# Refining a Nanobody Against a CENP-V/GFA Domain

The target is a CENP-V/GFA domain-containing protein from the fungal group leotiomyceta, possibly a single domain of that protein. Its binding site combines exposed loops with neighbouring strands.

Target sequence: MSEGGCFCGKVRYSISGEPVTTALCHCLDCRKISGSTYSTNMLVKEDDFKVLSGNAKTISKTADSNKTITSHFCGDCGSTMWRDGPTFPGLKILKVGTLDDVDALAKAKPTVELFAPTRVEWVNEIPGAAQKQTMS

Starting nanobody (VHH): QVQLVESGGGLVQAGGSLRLSCAASGITDDIIAMGWYRQAPGKERELVAGILNAGGRTYYADSVKGRFTISRDNAKNTVYLQMNSLKPEDTAVYYCAAGLDSRDSEMYWGQGTQVTVSS

The two are predicted to dock like this:
Amino acid sequence: MSEGGCFCGKVRYSISGEPVTTALCHCLDCRKISGSTYSTNMLVKEDDFKVLSGNAKTISKTADSNKTITSHFCGDCGSTMWRDGPTFPGLKILKVGTLDDVDALAKAKPTVELFAPTRVEWVNEIPGAAQKQTMS
Amino acid sequence: QVQLVESGGGLVQAGGSLRLSCAASGITDDIIAMGWYRQAPGKERELVAGILNAGGRTYYADSVKGRFTISRDNAKNTVYLQMNSLKPEDTAVYYCAAGLDSRDSEMYWGQGTQVTVSS
């Protein structure tokens, strides 16, 4: 069982079991959400995920051009910790960088890169990871 | 319009097997994931199993792991749930679900198929 949370510590969560998969996402939404080159994601079953304390705020894209994935973030410090939505039934899309384990990112080598054509040119692709045009 | 049609439900004795099918039609967007949920009387709908289109990764509720197997026929947009070693607590309406890369803000659901496991 691993724990994580937001920067200020007000929202805390735990995960158990093995992740379903790990992925980088190079899409433009992930850049804006993370303030970074890409997002690093661990997909876990919702039954393996629990909020331990605090209340995350949410934001969803409601425009028809983008959809359905809801971001869960701390309303006090702004950390985005997980996303979910109907496109990925029964799963939480966890932001690996919010786990407390200092080795969490090293252990979460992505097996897939989503929106690979949008990868920033100075970022190398991960050897052995599947390279996807979009989310599939 | 997208439709999900389940089949294969029925009455079975404990220890028996059933195979559910869910055929998707009217697909105009990419299917990202498909899965099965179930709802017993007086309980909330719960995830049973899912399969991601990319890579074919599968996931299962702990209560069915080792007994149920989800699989997909990519050519036909059809998923199957092989249910072995059935128990009375598996009795529920089973719903197929699909997550699409589409503008809809809702998960797509089938109408459900009843599975009843007698002791």

Initially, the nanobody's three binding loops (CDR1, CDR2 and CDR3) and its framework surround the target loop P86–G90, with further contacts to target V20, K45, L91 and M135. Each step mutates the incumbent, the best nanobody so far. All structures and effects described here are computed predictions, plausible but untested by experiment.

## Step 1: A54I/S105G

A54 in CDR2 grazes target K132, M135 and S136, while S105 in CDR3 grazes target T68 and P86. For binding to the target, A54I/S105G is predicted to be beneficial, and the variant becomes the incumbent. I54 rests against target V112, and binder L52 gains contact with target L91. Added hydrophobic contact may explain the gain, although the mutations' contributions cannot be separated.

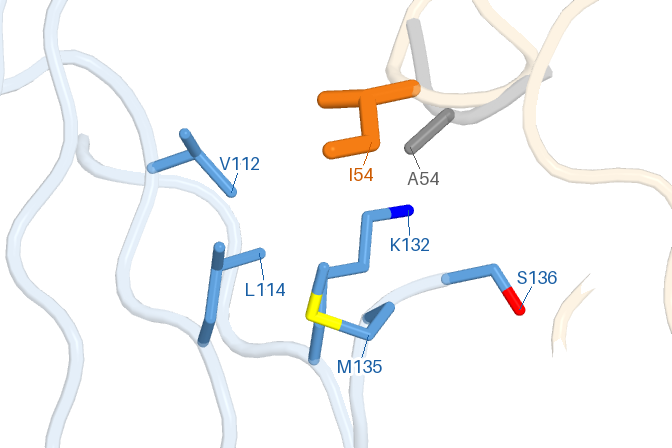
A54I is shown with the old side chain in gray, the new one in orange, and target V112, L114, K132, M135 and S136 in blue. The close-ups each come from a single predicted structure, whose polar contacts are dashed; the text goes by what most predictions agree on, which may be fewer bonds.

## Step 2: I32L/S102T

I32 in CDR1 lies against target T87, F88 and M135, and S102 in CDR3 brushes target N66 and K67. The computed reading of I32L/S102T is a probable loss in affinity, so the incumbent stays. L32 keeps those neighbours, but T102 has no lasting contact. Despite new contacts elsewhere, binder L100 loses its hydrogen bond to target T87, and binder D101 its salt bridge to target K67. These losses may outweigh the gains.

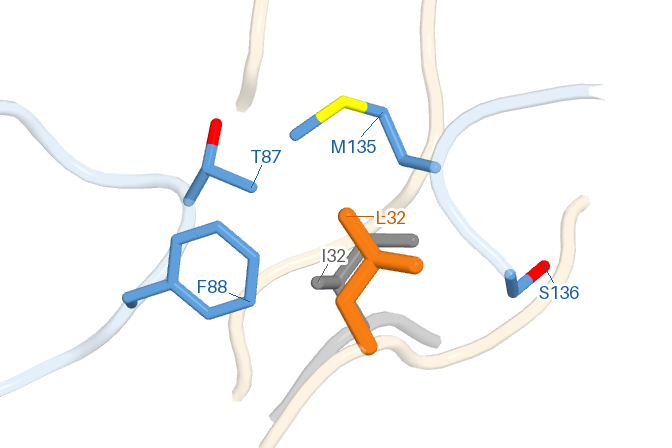
I32L is shown with target T87, F88, M135 and S136.

## Step 3: S102R/E106S

In CDR3, S102 lightly touches target N66 and K67, and E106 grazes target P86. Following S102R/E106S, the modelled complex shows impaired binding, and both mutations are dropped. R102 finds no steady partner, and the bridge between binder D101 and target K67 disappears. A more positive loop may sit poorly beside that lysine.

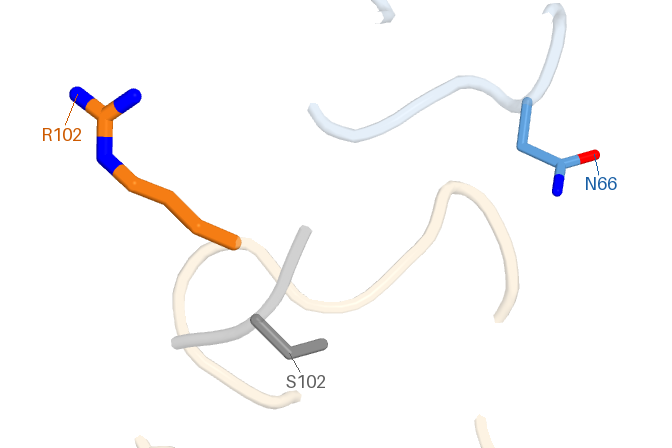
S102R is shown with target N66.

## Step 4: S102T/E106K

The same binder residues, loosely touching target N66, K67 and P86, now become threonine and lysine. For S102T/E106K, the predicted outcome is a loss of affinity, and the incumbent stands. T102 gains backbone hydrogen bonds to target N66 and K67, so the contacts do not explain the result. Charge reversal at binder position 106 is one possible cause.

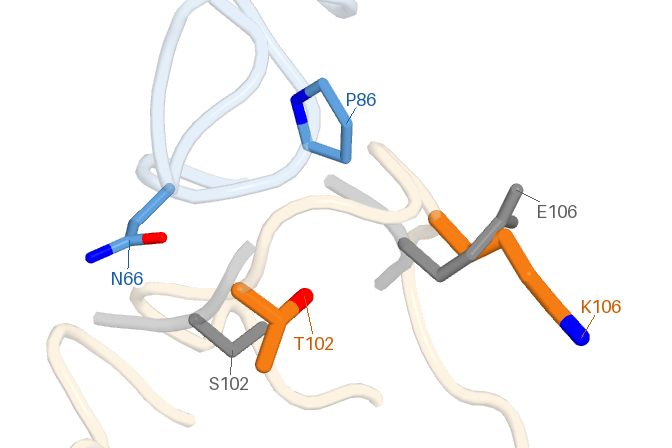
S102T/E106K is shown with target N66 and P86.

## Step 5: G55I/D104Y/M107R

G55 in CDR2 and D104 in CDR3 have no lasting contacts, while M107 in CDR3 rests on target P86 and P89. G55I/D104Y/M107R is expected to benefit binding, and all three mutations are kept. I55 meets target T21 and V112, and Y104 covers target K61, T62, A63 and I69. R107 retains both prolines while hydrogen bonding to the backbone of target G85 and P86. Each larger side chain adds interactions, so any could contribute.

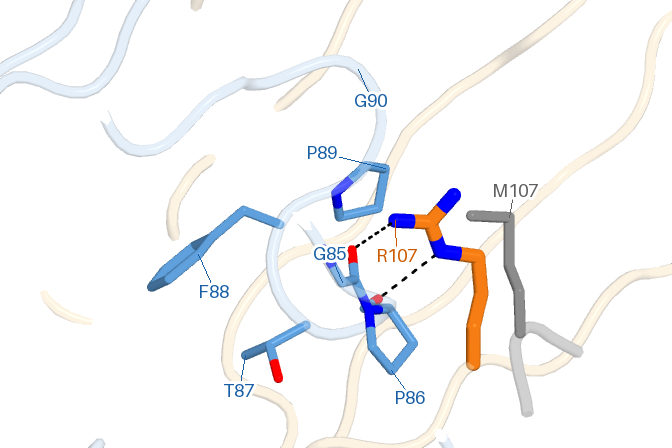
M107R is shown with the target loop G85–G90.

## Step 6: Y59I/L100V

Y59 in CDR2 contacts target V20, K45 and L91 and hydrogen bonds to the backbone of target P89. L100 in CDR3 grazes target T87. The prediction for Y59I/L100V is a probable large loss in affinity, and the incumbent stays. No reliable bound arrangement emerges. Isoleucine lacks tyrosine's ring and hydroxyl, a plausible cause, though L100V may contribute.

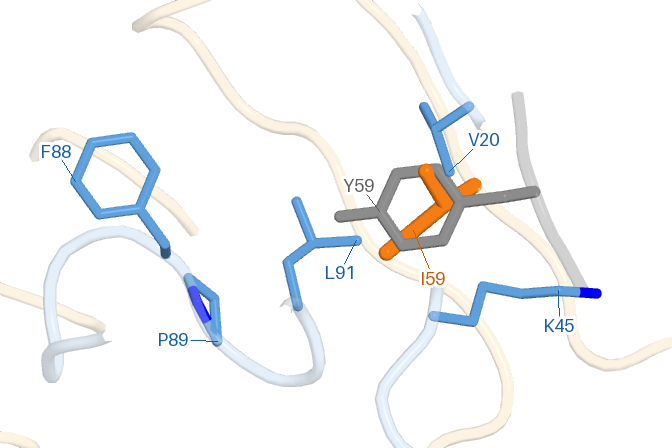
Y59I is shown with target V20, K45, P89 and L91.

## Step 7: R103P/E106L

In the incumbent's CDR3, R103 sits near the similarly charged target K61, and E106 now forms a salt bridge with target K67. Following R103P/E106L, predicted binding is impaired, and neither mutation is kept. L106 still touches target K67 but cannot pair with its charge, and P103 only brushes target I69. The lost bridge, or proline's backbone restriction, may outweigh any relief of repulsion.

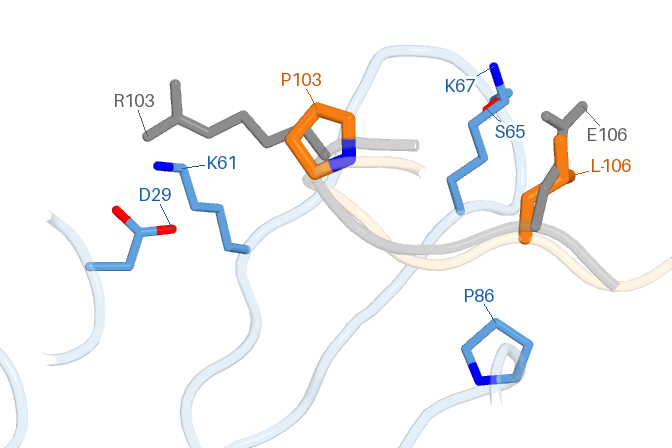
R103P/E106L is shown with target K61, K67 and P86.

## Step 8: Y104Q/R107V

Binder Y104 covers target K61–A63 and I69, while binder R107 bonds to the backbone of target G85 and P86. For binding, Y104Q/R107V is predicted to be harmful, so the incumbent remains. Q104 retains only target K61 from that patch, adding a backbone bond to target T68. V107 touches target T68 and P86 without arginine's hydrogen bonds. Reduced coverage and those missing bonds could both matter.

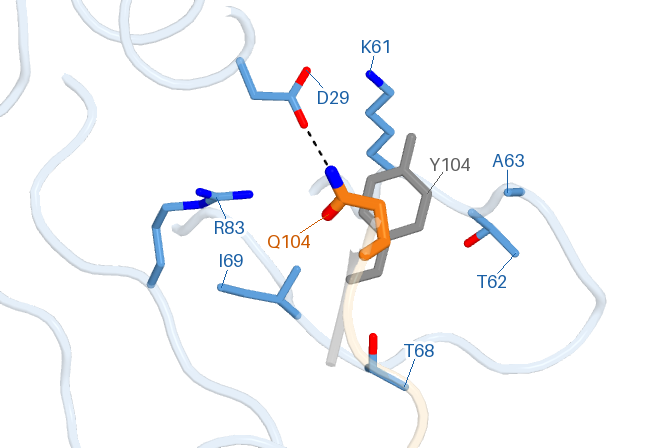
Y104Q is shown with target K61, T62, A63, T68 and I69.

## Step 9: D101F/E106Y

D101 in CDR3 hydrogen bonds to target T134 and S136, and binder E106 pairs with target K67. D101F/E106Y is expected to be very harmful to binding and is discarded. The variant cannot be placed reliably on the target. Exchanging two carboxylates for bulky rings probably disrupts these polar interactions.

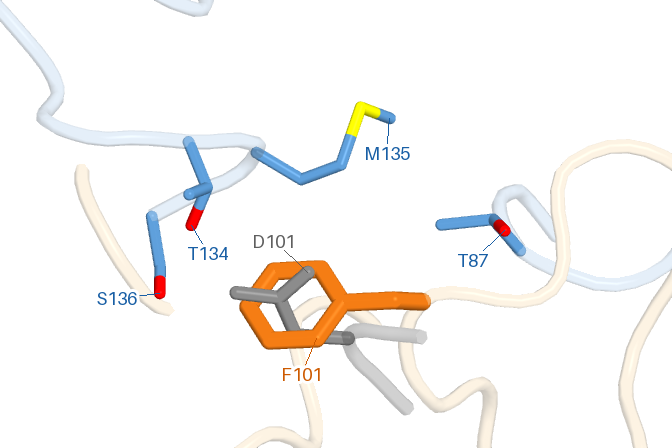
D101F is overlaid on the earlier design's pose, with target T87, T134, M135 and S136.

## Step 10: Y104W/E106Y

Binder Y104 lies across target K61–A63 and I69, and binder E106 bridges to target K67. The computed reading of Y104W/E106Y is a probable large loss in affinity, leaving the incumbent unchanged. W104 contacts only target K61, and Y106 touches target K67 without a salt bridge. Binder R107 also loses its bonds to target G85 and P86, suggesting that the larger rings displace CDR3.

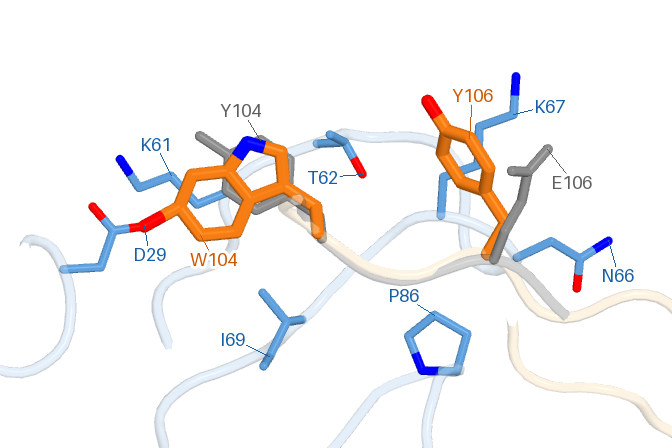
Y104W/E106Y is shown with target K61, K67, I69 and P86.

## Step 11: I55V/Y59S/Y104F

Binder I55 touches target T21 and V112, Y59 bonds to target P89, and Y104 covers the patch around target K61. Following I55V/Y59S/Y104F, modelled binding is severely impaired, and the variant is dropped. No dependable complex emerges. All three mutations remove atoms, but Y59S removes the most and, given step 6, is the leading suspect.

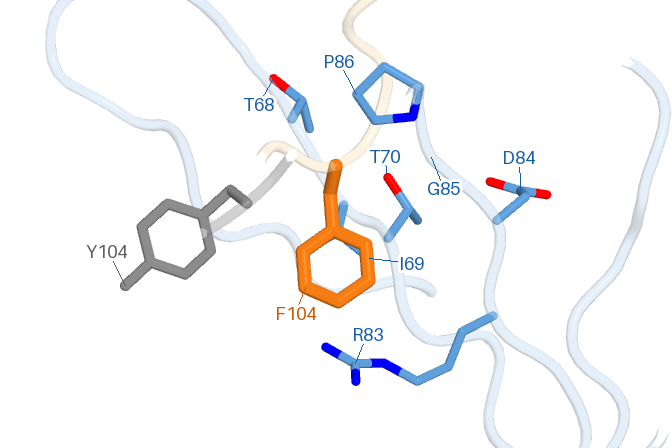
Y104F is overlaid on the earlier design's pose, with target T68, I69, R83 and P86.

## Step 12: I32H/Y59L/D101V

Binder I32 contacts target T87, F88, M135 and S136. Binder Y59 hydrogen bonds to target P89, and binder D101 to target T134 and S136. For I32H/Y59L/D101V, the predicted outcome is a large loss of affinity, so the incumbent stays. The bound geometry is uncertain. Leucine and valine cannot make side-chain hydrogen bonds, a possible explanation, although histidine may also fit poorly.

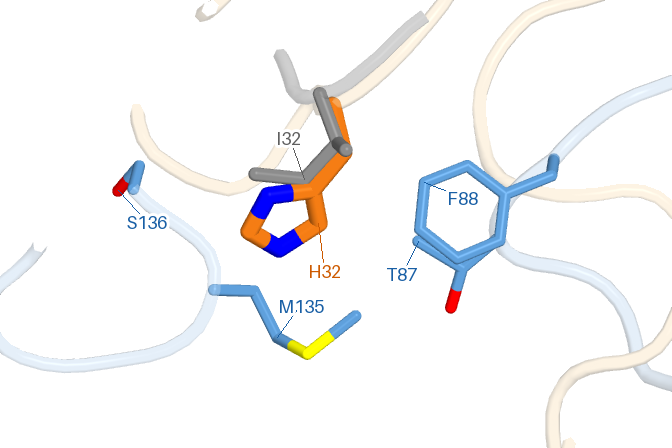
I32H is overlaid on the earlier design's pose, with target T87, F88, M135 and S136.

## Step 13: I32E/N53L

Binder I32 rests against target T87, F88, M135 and S136, while N53 in CDR2 has no steady partner. For binding to the target, I32E/N53L is predicted to be beneficial, and both mutations are carried forward. E32 keeps target T87 and forms a salt bridge with target K132, while binder A33 picks up target F88. The charge pair is a likely contributor. L53 makes no lasting contact but could act indirectly.

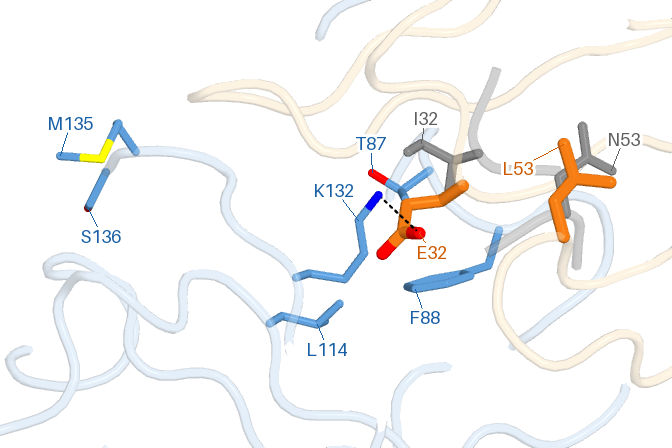
I32E/N53L is shown with target T87, F88, K132 and M135.

## Step 14: G99T/G105W

In CDR3, G99 skims target P86, T87 and P89, and G105 skims target N66, K67, P86 and T87. The prediction for G99T/G105W is a probable large loss in affinity, and the incumbent stands. No trustworthy bound structure results. Larger side chains may crowd these target loops or prevent CDR3 from bending as before.

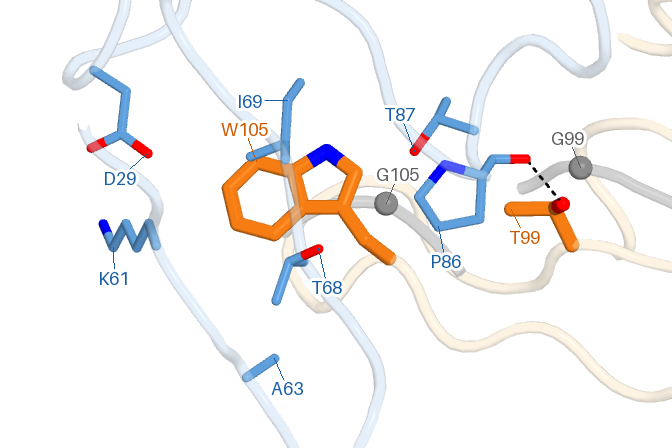
G99T/G105W is shown with target K61, T68, P86 and T87.

## Step 15: G105T/E106S

Binder G105 brushes target N66, K67, P86 and T87, and binder E106 pairs with target K67. Following G105T/E106S, predicted binding is severely impaired, and neither mutation is kept. The variant's placement is unresolved. A branched residue at position 105 may crowd the interface, while serine cannot preserve the salt bridge.

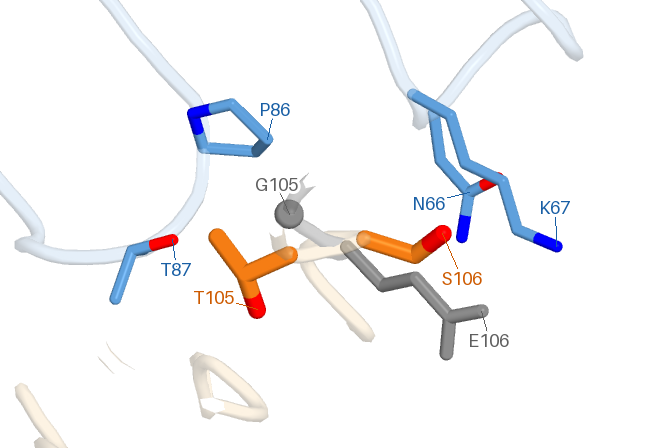
G105T/E106S is overlaid on the earlier design's pose, with target N66, K67, P86 and T87.

## The resulting design

The best design is the incumbent from step 13, carrying I32E/N53L/A54I/G55I/D104Y/S105G/M107R. It is predicted to bind far better than the starting nanobody, and its interface is modelled with confidence.

Final sequence: QVQLVESGGGLVQAGGSLRLSCAASGITDDIEAMGWYRQAPGKERELVAGILLIIGRTYYADSVKGRFTISRDNAKNTVYLQMNSLKPEDTAVYYCAAGLDSRYGERYWGQGTQVTVSS

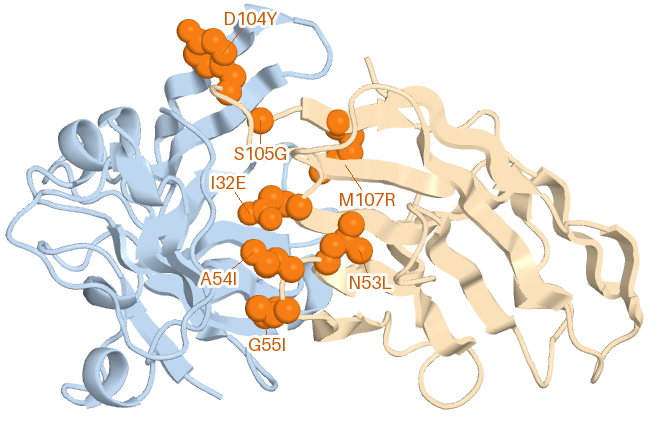
The final complex shows the target in pale blue, the binder in pale orange, and side chains that differ from the start as orange spheres.

## What the target wants from a binder

Because every step combines mutations, preferences at single positions remain inferences. The predictions favor enclosing the target's P86–G90 loop with binder Y37, L47, L52 and Y59, together with an arginine at 107 that reaches the target backbone. Around this core, they favor isoleucines at binder positions 54 and 55, and tyrosine at 104 against target K61 and A63.

They also favor acidic partners for the target's lysines: binder E32, D62 and E106 pair with target K132, K45 and K67, respectively. Binder D101 adds a hydrogen bond to target T134.

The changes to avoid in the binder are replacing Y59, removing the carboxylate at 101 or 106, exchanging Y104 for glutamine, phenylalanine or tryptophan, and placing bulky or branched residues at 99 and 105. Every variant containing one of these is predicted to bind less well than its incumbent.